# Shaping a nanobody against a Pantoea GrlR family protein

The target is a GrlR family regulatory protein from Pantoea, possibly just one domain of it. The site is a surface built mostly from strands, where hydrophobic, polar and charged side chains lie close together.

Target sequence: MKDGLYVANFQSNNKGLGSGTVLVRNDAINGGDYAYYYQGRVLGAELRLRVKQYNRNALSIFGPLNDFHLILSINEHESNGYFLEGYVEEHPSFHLQVIAKKVSEIIV

The binder is a 118-residue nanobody with three variable loops, CDR1 to CDR3.

Starting sequence: QVQLQESGGGLVQPGGSLRLSCAASGSTDSIILIGWYRQVPGKERELVATIAVNGRTLFADSARGRFTISRGNAKNTVYLQMNNLKPEDTAVYYCWSQTSDNVFKETWGQGTQVTVSS

Folding the sequences together gives this model.
């Protein structure tokens, strides 16, 4: 994935829609939403992302899951946009799709 | 802008089949995901199925094995084939799309009622 600040929308086979913000730099991904933060790395065409709940009063498309990993394949849709799809590593029947679009460069 | 128009809803007996159609118009080249959500009165909308521009699909567990989703030849029409329908499939079915031009821009159809009863 190209370096940048991204916004992302996601939906799962287990109800709900969600959104979040991520930074990508040198294949490292850091981000979050109102309920969870995310940390991971791109390895080739795949992303392994740790997702951990920090806000117990909010729910997202991950429902009761509070500390888990996403395995996502990365597909470039356009020059500043990606379609990702995959599953929760700890619960492989939990599938999701993600649209991510670069909205800015990152500041260092 | 994208506009979505559903058709094909109606009344069907348990075990029966229906095919829903969604016609997309407007800025359809920007569509990344298109599919179906449903809503039972008093509950949140829930995913039924989606199909991505690359042909990949995602199904809710309740739909897997009974429903199929496909795109028409022109790729501006999406079909939901619903087989072996059950009373719990009774809901308003909404066509839904997500585009690449603005992250978080989603479009909903007006909904079509599906009723499964004897």
């Amino acid at each position: 994935m190209k370096d940048g600040l991204y916004v992302a929308n996601f939906q799962s086979n287990n109800k709900g829609l969600g959104s979040g913000t991520v930074l990508v730099r040198n294949d490292a991904i850091n981000g979050g939403d109102y309920a969870y933060y995310y940390q991971g790395r791109v390895l080739g065409a795949e992303l392994r992302l740790r997702v951990k709940q920090y806000n117990r009063n909010a729910l997202s498309i991950f429902g009761p899951l509070n500390d888990f990993h996403l395995i996502l394949s990365i597909n470039e849709h356009e020059s500043n946009g990606y379609f990702l799809e995959g599953y929760v590593e700890e619960h492989p029947s939990f599938h999701l799709q993600v649209i991510a679009k670069k909205v800015s460069e990152i500041i260092v | 802008q994208v506009q979505l128009q559903e058709s094909g809803g109606g009344l069907v007996q348990p075990g029966g089949s229906l095919r829903l159609s969604c016609a997309a118009s407007g800025s359809t080249d920007s569509i990344i995901l298109i599919g179906w959500y449903r809503q039972v009165p008093g509950k949140e909308r829930e995913l039924v199925a989606t199909i991505a521009v690359n042909g990949r699909t995602l199904f809710a567990d309740s739909a897997r094995g009974r429903f199929t989703i496909s795109r028409g030849n022109a790729k501006n029409t999406v079909y939901l084939q619903m087989n072996n329908l059950k009373p719990e499939d009774t809901a308003v079915y909404y066509c839904w799309s997500q585009t690449s031009d603005n992250v978080f821009k989603e479009t909903w159809g007006q909904g079509t009622q599906v009723t499964v009863s004897s």

Residues are numbered sequentially along each chain, without an antibody numbering scheme. All structures and outcomes here are computed, and none is confirmed by experiment. Each variant is made by mutating the running best, initially the starting design, and is compared with it.

## The three loops against the strands

V53I with F104L: predicted binding improves over the running best. In CDR2, Ile53 only grazes target His77, as valine does. In CDR3, Leu104 keeps the phenylalanine's contacts with target Val7, Ala8 and Asn9, and trades Ser19 for Ile99 and Lys101. Binder Trp108 also reaches target Leu17, while a few contacts elsewhere lapse. A flexible aliphatic side chain may fit these strands better than a flat ring, though neither mutation is tested alone. Both are carried forward.

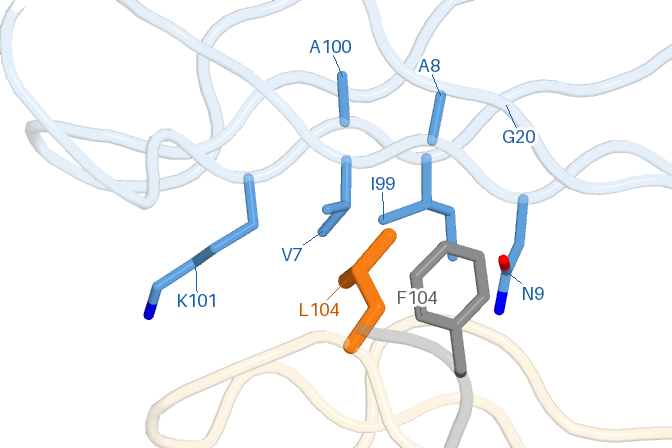
F104L near target Val7, Ala8, Asn9, Ile99 and Lys101, with the old side chain gray, the new one orange and target residues blue. Dashes in these pictures mark polar contacts in a single prediction; the description keeps to bonds found in a majority of the models.

With I32W in place, the binder is predicted to bind much worse. Ile32 in CDR1 rests against target His77 and Ile99, whereas the tryptophan variant has no reliable docked arrangement. This spot may suit a compact side chain better than a bulky ring. Ile32 stays.

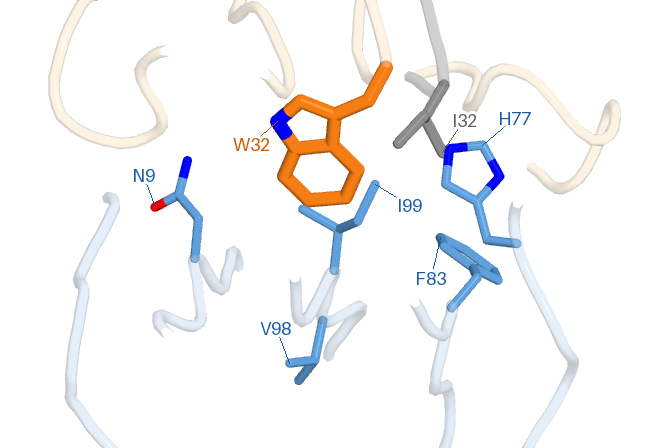
I32W near target His77, Phe83 and Ile99.

With the running best as the baseline, R56I plus E106M sharply lowers predicted affinity. Binder Arg56 forms a salt bridge with target Glu85, while Glu106 only brushes target Asn9 and Leu17. The variant cannot be placed with confidence. Losing the charge pair is a plausible cause, but the mutations are not separated, and both are dropped.

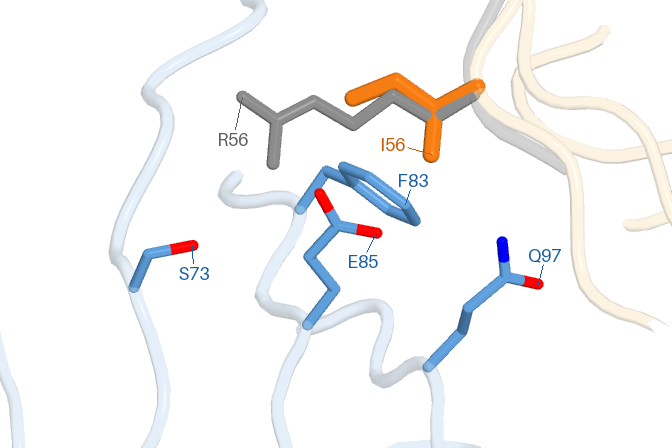
R56I laid onto the earlier design's pose, near target Phe83, Glu85 and Gln97.

One would expect the I32R and T57L variant to bind far more weakly than the running best. It puts a long, charged side chain where isoleucine meets target His77 and Ile99, and replaces a CDR2 threonine lying at the fringe of target Gln97. No dependable pose emerges to show which matters more, and neither is kept.

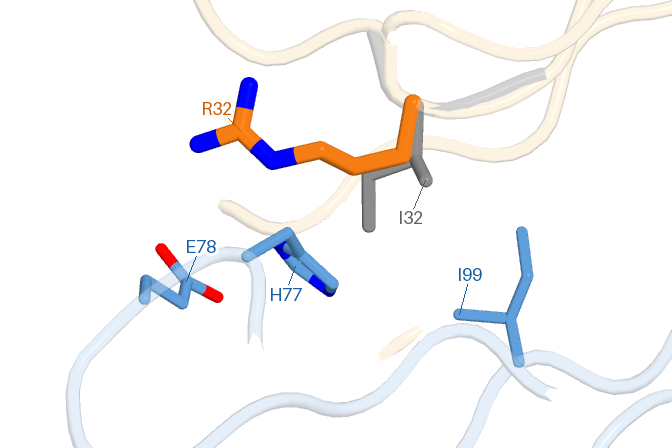
I32R laid onto the earlier design's pose, near target His77, Glu78 and Ile99.

Introducing A52E is predicted to lower binding greatly. The methyl group of binder Ala52 sits against target Phe83, and the glutamate variant finds no convincing placement. A larger, charged group probably fits poorly against that ring, particularly with the target's acidic Glu85 nearby. Alanine remains.

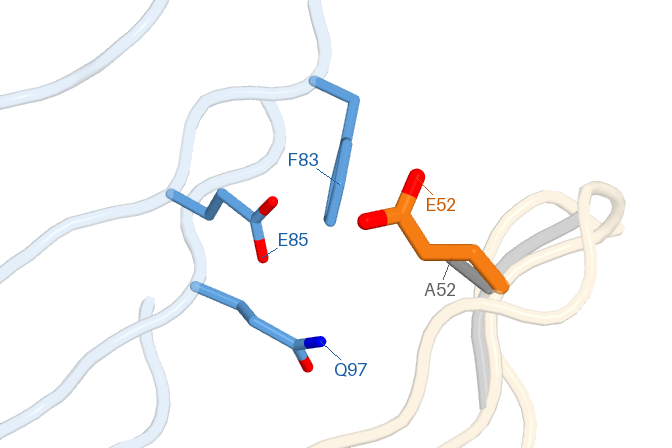
A52E laid onto the earlier design's pose, near target Phe83, Glu85 and Gln97.

## CDR2 and the middle of CDR3

N54P with V103I: predicted binding deteriorates versus the running best. Binder Asn54 lies against target Phe83, but proline holds no consistent contact and may distort CDR2 by restricting its backbone. The binder's Val103 skims target Val7 and the target's own Val103, while isoleucine skims only Val7. The pair is discarded.

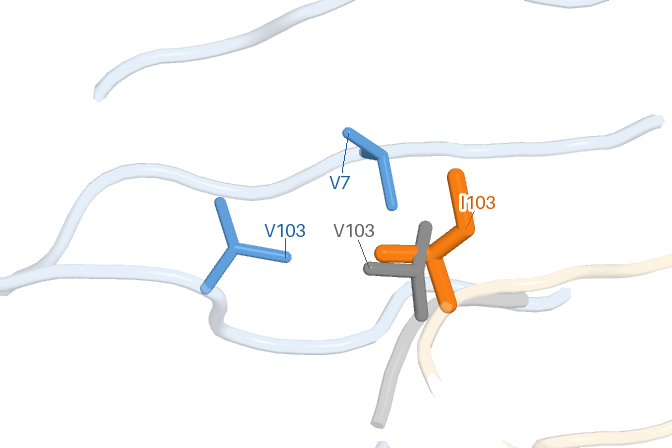
Binder V103I beside target Val7 and Val103.

With S100T and V103I in place, the binder is predicted to bind about the same. Thr100 keeps the serine's backbone hydrogen bond to target Lys101 but loses its hydrogen bond to Glu78. Ile103 now settles against target Val7, and binder Leu104 gains a backbone hydrogen bond to target Asn9. Since V103I is tolerated here, N54P looks the likelier cause of the previous loss. The running best is unchanged.

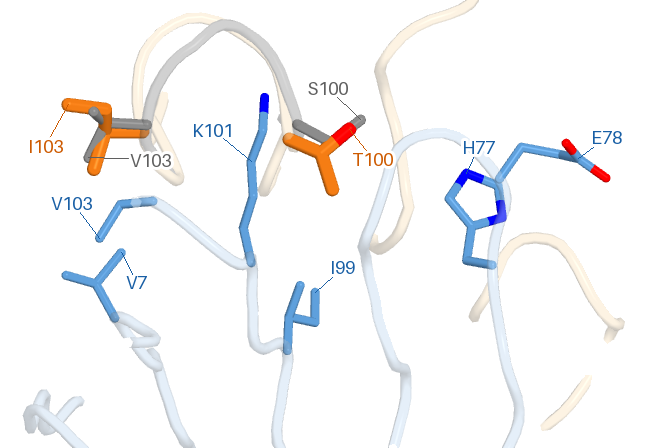
S100T and V103I near target Val7, Glu78, Lys101 and Val103.

Against the same baseline, S100G keeps predicted affinity roughly level. Glycine gives up both of the serine's hydrogen bonds and makes only glancing contact with target Glu78 and Lys101. Those bonds apparently add little, perhaps because water satisfies these polar groups about as well. Ser100 is retained.

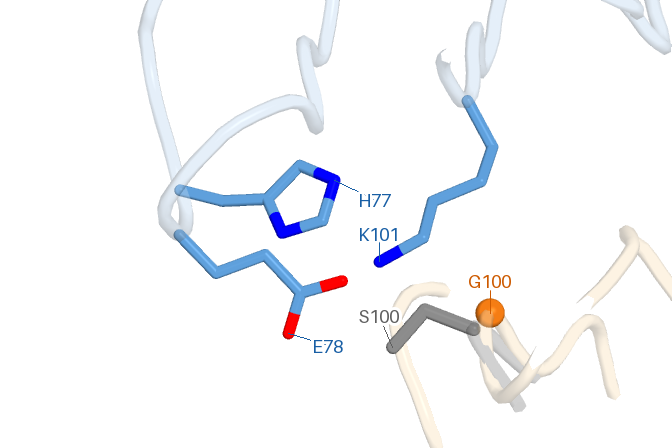
S100G near target His77, Glu78 and Lys101.

## The surface around target Asn9, Gln11 and Ile99

One would expect the L33A and Q98L variant to bind much more weakly than the running best. Leu33 in CDR1 covers target Phe83 and Ile99. Gln98 in CDR3 contacts target Ile99 and Asn9, hydrogen bonding to the latter. The variant yields no trustworthy pose, so either lost hydrophobic bulk or the lost bond could be responsible. It is set aside.

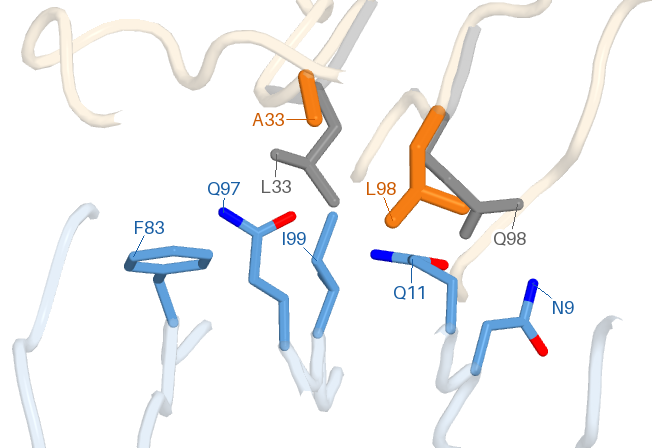
Q98L and L33A laid onto the earlier design's pose, near target Asn9, Phe83 and Ile99.

Introducing Q98L with N102D is predicted to raise binding. Leu98 still lies against target Asn9 and Ile99 without the hydrogen bond, while Asp102, like asparagine, stays at the margin of target Lys101 and Val103. Binder Tyr37 and Thr50 gain hydrogen bonds to target Gln11, as those from binder Thr50 to target Gln97 and binder Ser100 to target Lys101 disappear.

Leucine may suit the greasy Ile99, and aspartate may benefit from the nearby lysine's charge, but their shares cannot be separated. Both enter the running best. The result also points to L33A as the likelier problem in the preceding variant.

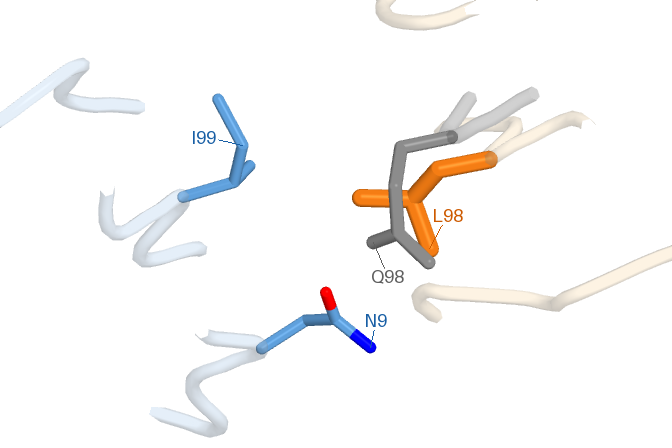
Q98L beside target Asn9 and Ile99.

R56G with W96Y: modelled binding deteriorates versus the running best. Glycine gives up the arginine's salt bridge to target Glu85 and its packing with Phe83. In CDR3, Tyr96 keeps target Leu17 but loses the tryptophan's contact with Gln11, and binder Thr50 shifts from target Gln11 back to Gln97. Both smaller residues surrender contacts, so either could contribute. Neither is kept.

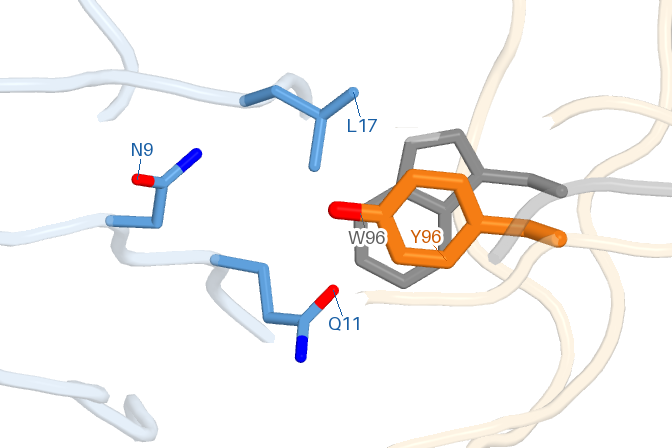
W96Y near target Asn9, Gln11 and Leu17.

With L33V in place, the binder is predicted to bind better. Valine rests on target Ile99 just as leucine does, and the only other change is a lost hydrogen bond from binder Thr50 to target Gln11, so the contacts do not explain the gain. Valine may fit more easily while retaining hydrophobic bulk that alanine lacks. L33V joins the running best.

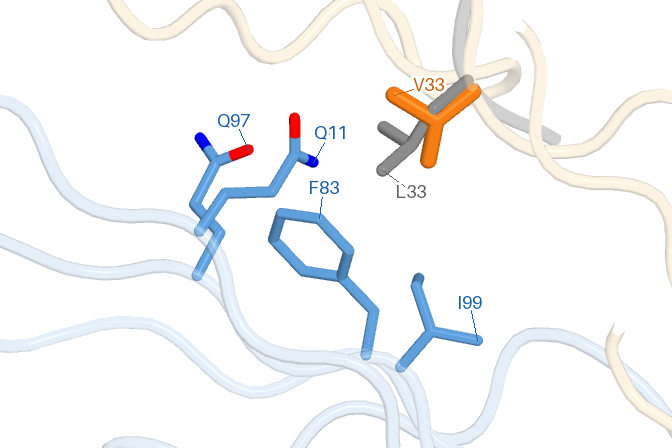
L33V near target Gln11, Phe83, Gln97 and Ile99.

## CDR1 and CDR2 along the site

With the running best as the baseline, N54F plus F59V steeply lowers predicted affinity. Binder Asn54 now only grazes target Phe83, and binder Phe59 only grazes target Asn13. Such light contacts do not explain why the variant lacks a credible pose, and the shape of CDR2 may be involved. Both mutations are dropped.

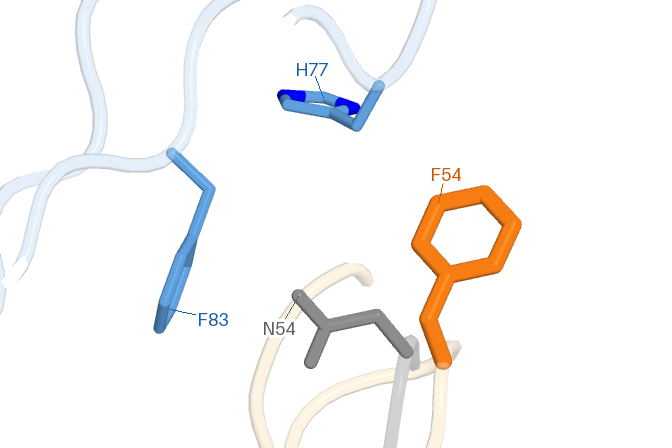
N54F laid onto the earlier design's pose, near target His77 and Phe83.

One would expect I32W, made on this newer background, to bind more weakly than the running best. This time the variant docks. Trp32 keeps target His77 and Ile99, adds Gly81 and Lys101, and hydrogen bonds to Glu78, which binder Ser100 lets go. More contacts need not mean a better fit, and accommodating the ring may cost more than they return. Isoleucine stays.

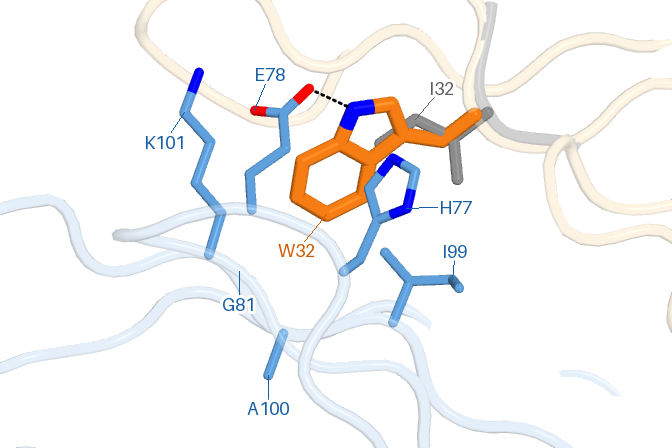
I32W near target His77, Glu78, Gly81, Ile99 and Lys101.

Introducing T57L is predicted to lower binding severely. Binder Thr57 now makes a backbone hydrogen bond to target Gln97, and the leucine variant has no reliable placement. Leucine offers the same backbone groups, so threonine's branched, polar side chain may help hold them in position. Thr57 is kept. This mutation could also account for the earlier I32R and T57L result, leaving arginine's own effect unknown.

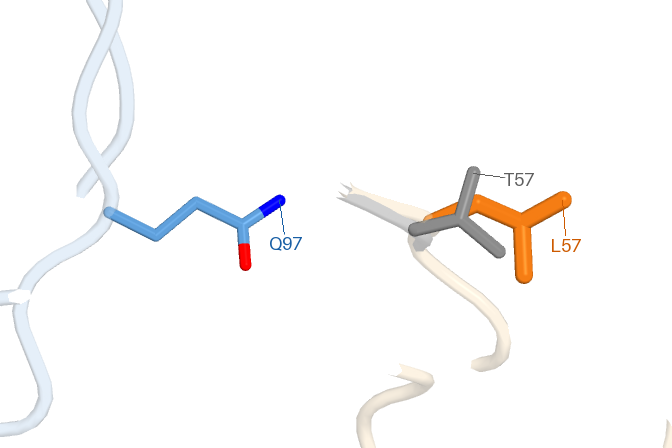
T57L laid onto the earlier design's pose, beside target Gln97.

N54F alone: predicted binding deteriorates sharply versus the running best. Asparagine's light touch on target Phe83 gives way to no dependable pose, so F59V is not needed to explain the earlier paired loss. Asparagine readily adopts turn conformations, which may be why neither phenylalanine nor proline appears to suit this position. Asn54 remains.

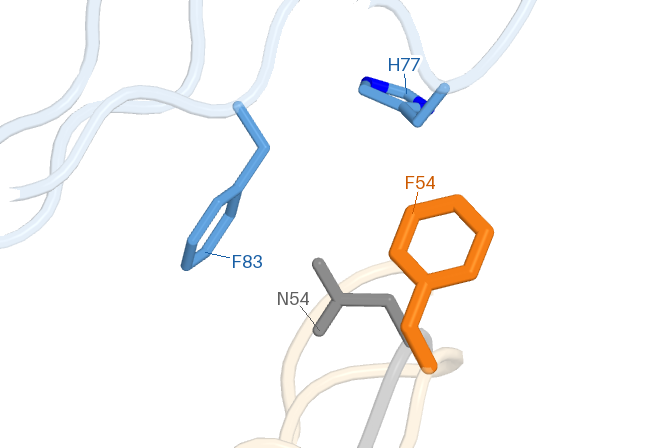
N54F alone, laid onto the earlier design's pose near target His77 and Phe83.

With L58F and F59T in place, the binder is predicted to bind far worse. Binder Leu58 nestles among target Gln11, Ser12, Asn13 and Gln97, while Phe59 only brushes Asn13. The variant cannot be docked confidently. A ring at 58 may crowd that niche, or removing one at 59 may unsettle the binder. Neither mutation is carried forward.

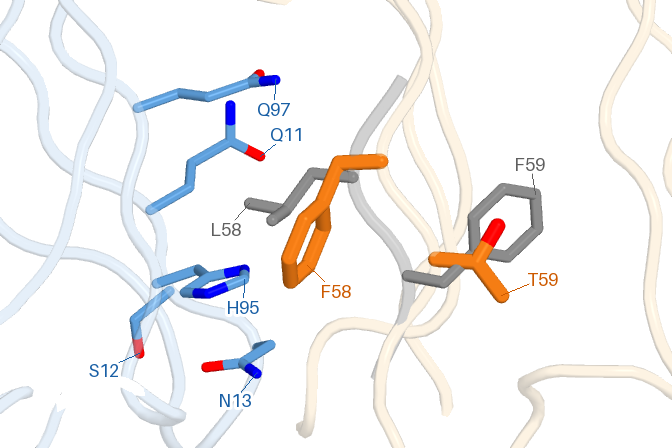
L58F and F59T laid onto the earlier design's pose, near target Gln11, Ser12, Asn13 and Gln97.

Relative to the running best, I32W with F59V greatly lowers predicted affinity. Trp32 lies against target His77, Glu78, Gly81 and Ile99, and Val59 skims target Asn13 as phenylalanine does. The loss exceeds that of I32W alone on this background, suggesting that Phe59 matters despite its slight contact, perhaps by supporting CDR2. The pair is discarded.

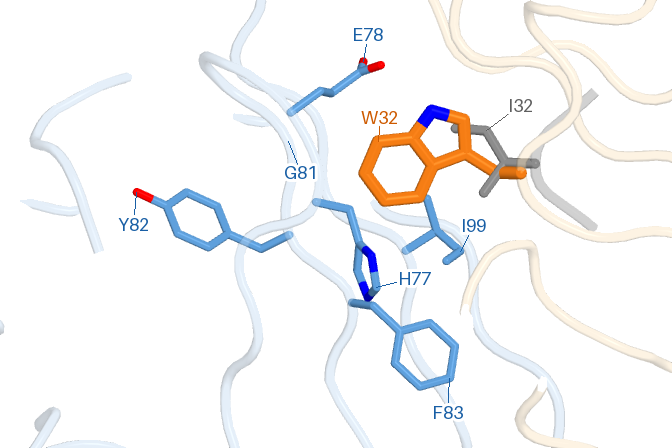
I32W near target His77, Glu78, Gly81, Phe83 and Ile99.

## The whole interface

The best design overall carries L33V, V53I, Q98L, N102D and F104L. It is predicted to bind far better than the starting design, with moderate confidence in the modelled interface.

Final sequence: QVQLQESGGGLVQPGGSLRLSCAASGSTDSIIVIGWYRQVPGKERELVATIAINGRTLFADSARGRFTISRGNAKNTVYLQMNNLKPEDTAVYYCWSLTSDDVLKETWGQGTQVTVSS

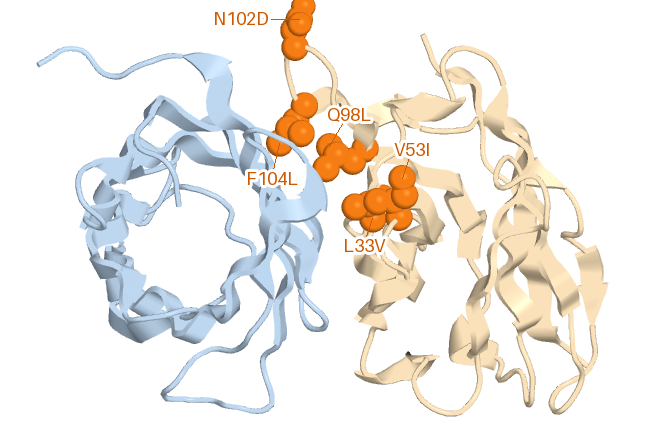
The final complex, with the target pale blue, the binder pale orange and side chains that differ from the start as orange spheres.

The predictions favor modest-sized aliphatic side chains around target Ile99, supplied by binder Ile32, Val33, Leu98 and Leu104, with the last also covering target Val7, Ala8 and Lys101. Among the changes to these, only valine at 33 is shown to help on its own. Binder position 100 is forgiving, and 103 appears to be.

Along CDR2, the favored design keeps a small Ala52 against target Phe83, a positive Arg56 opposite target Glu85, Thr57 with its backbone bonded to target Gln97, and Leu58 beside target Gln11 to Asn13. Binder Tyr37 and Trp96 meet target Gln11, Tyr37 and Trp108 cover target Leu17, and binder Asp61 hydrogen bonds to target Asn13.

The predictions argue most directly against tryptophan at binder position 32, glutamate at 52, phenylalanine at 54 and leucine at 57. Paired mutations also caution against alanine at 33, proline at 54, and replacing Arg56 or Phe59. Overall, they favor a close aliphatic fit over added bulk, with the apparent supports of CDR2 left intact even where they scarcely reach the target.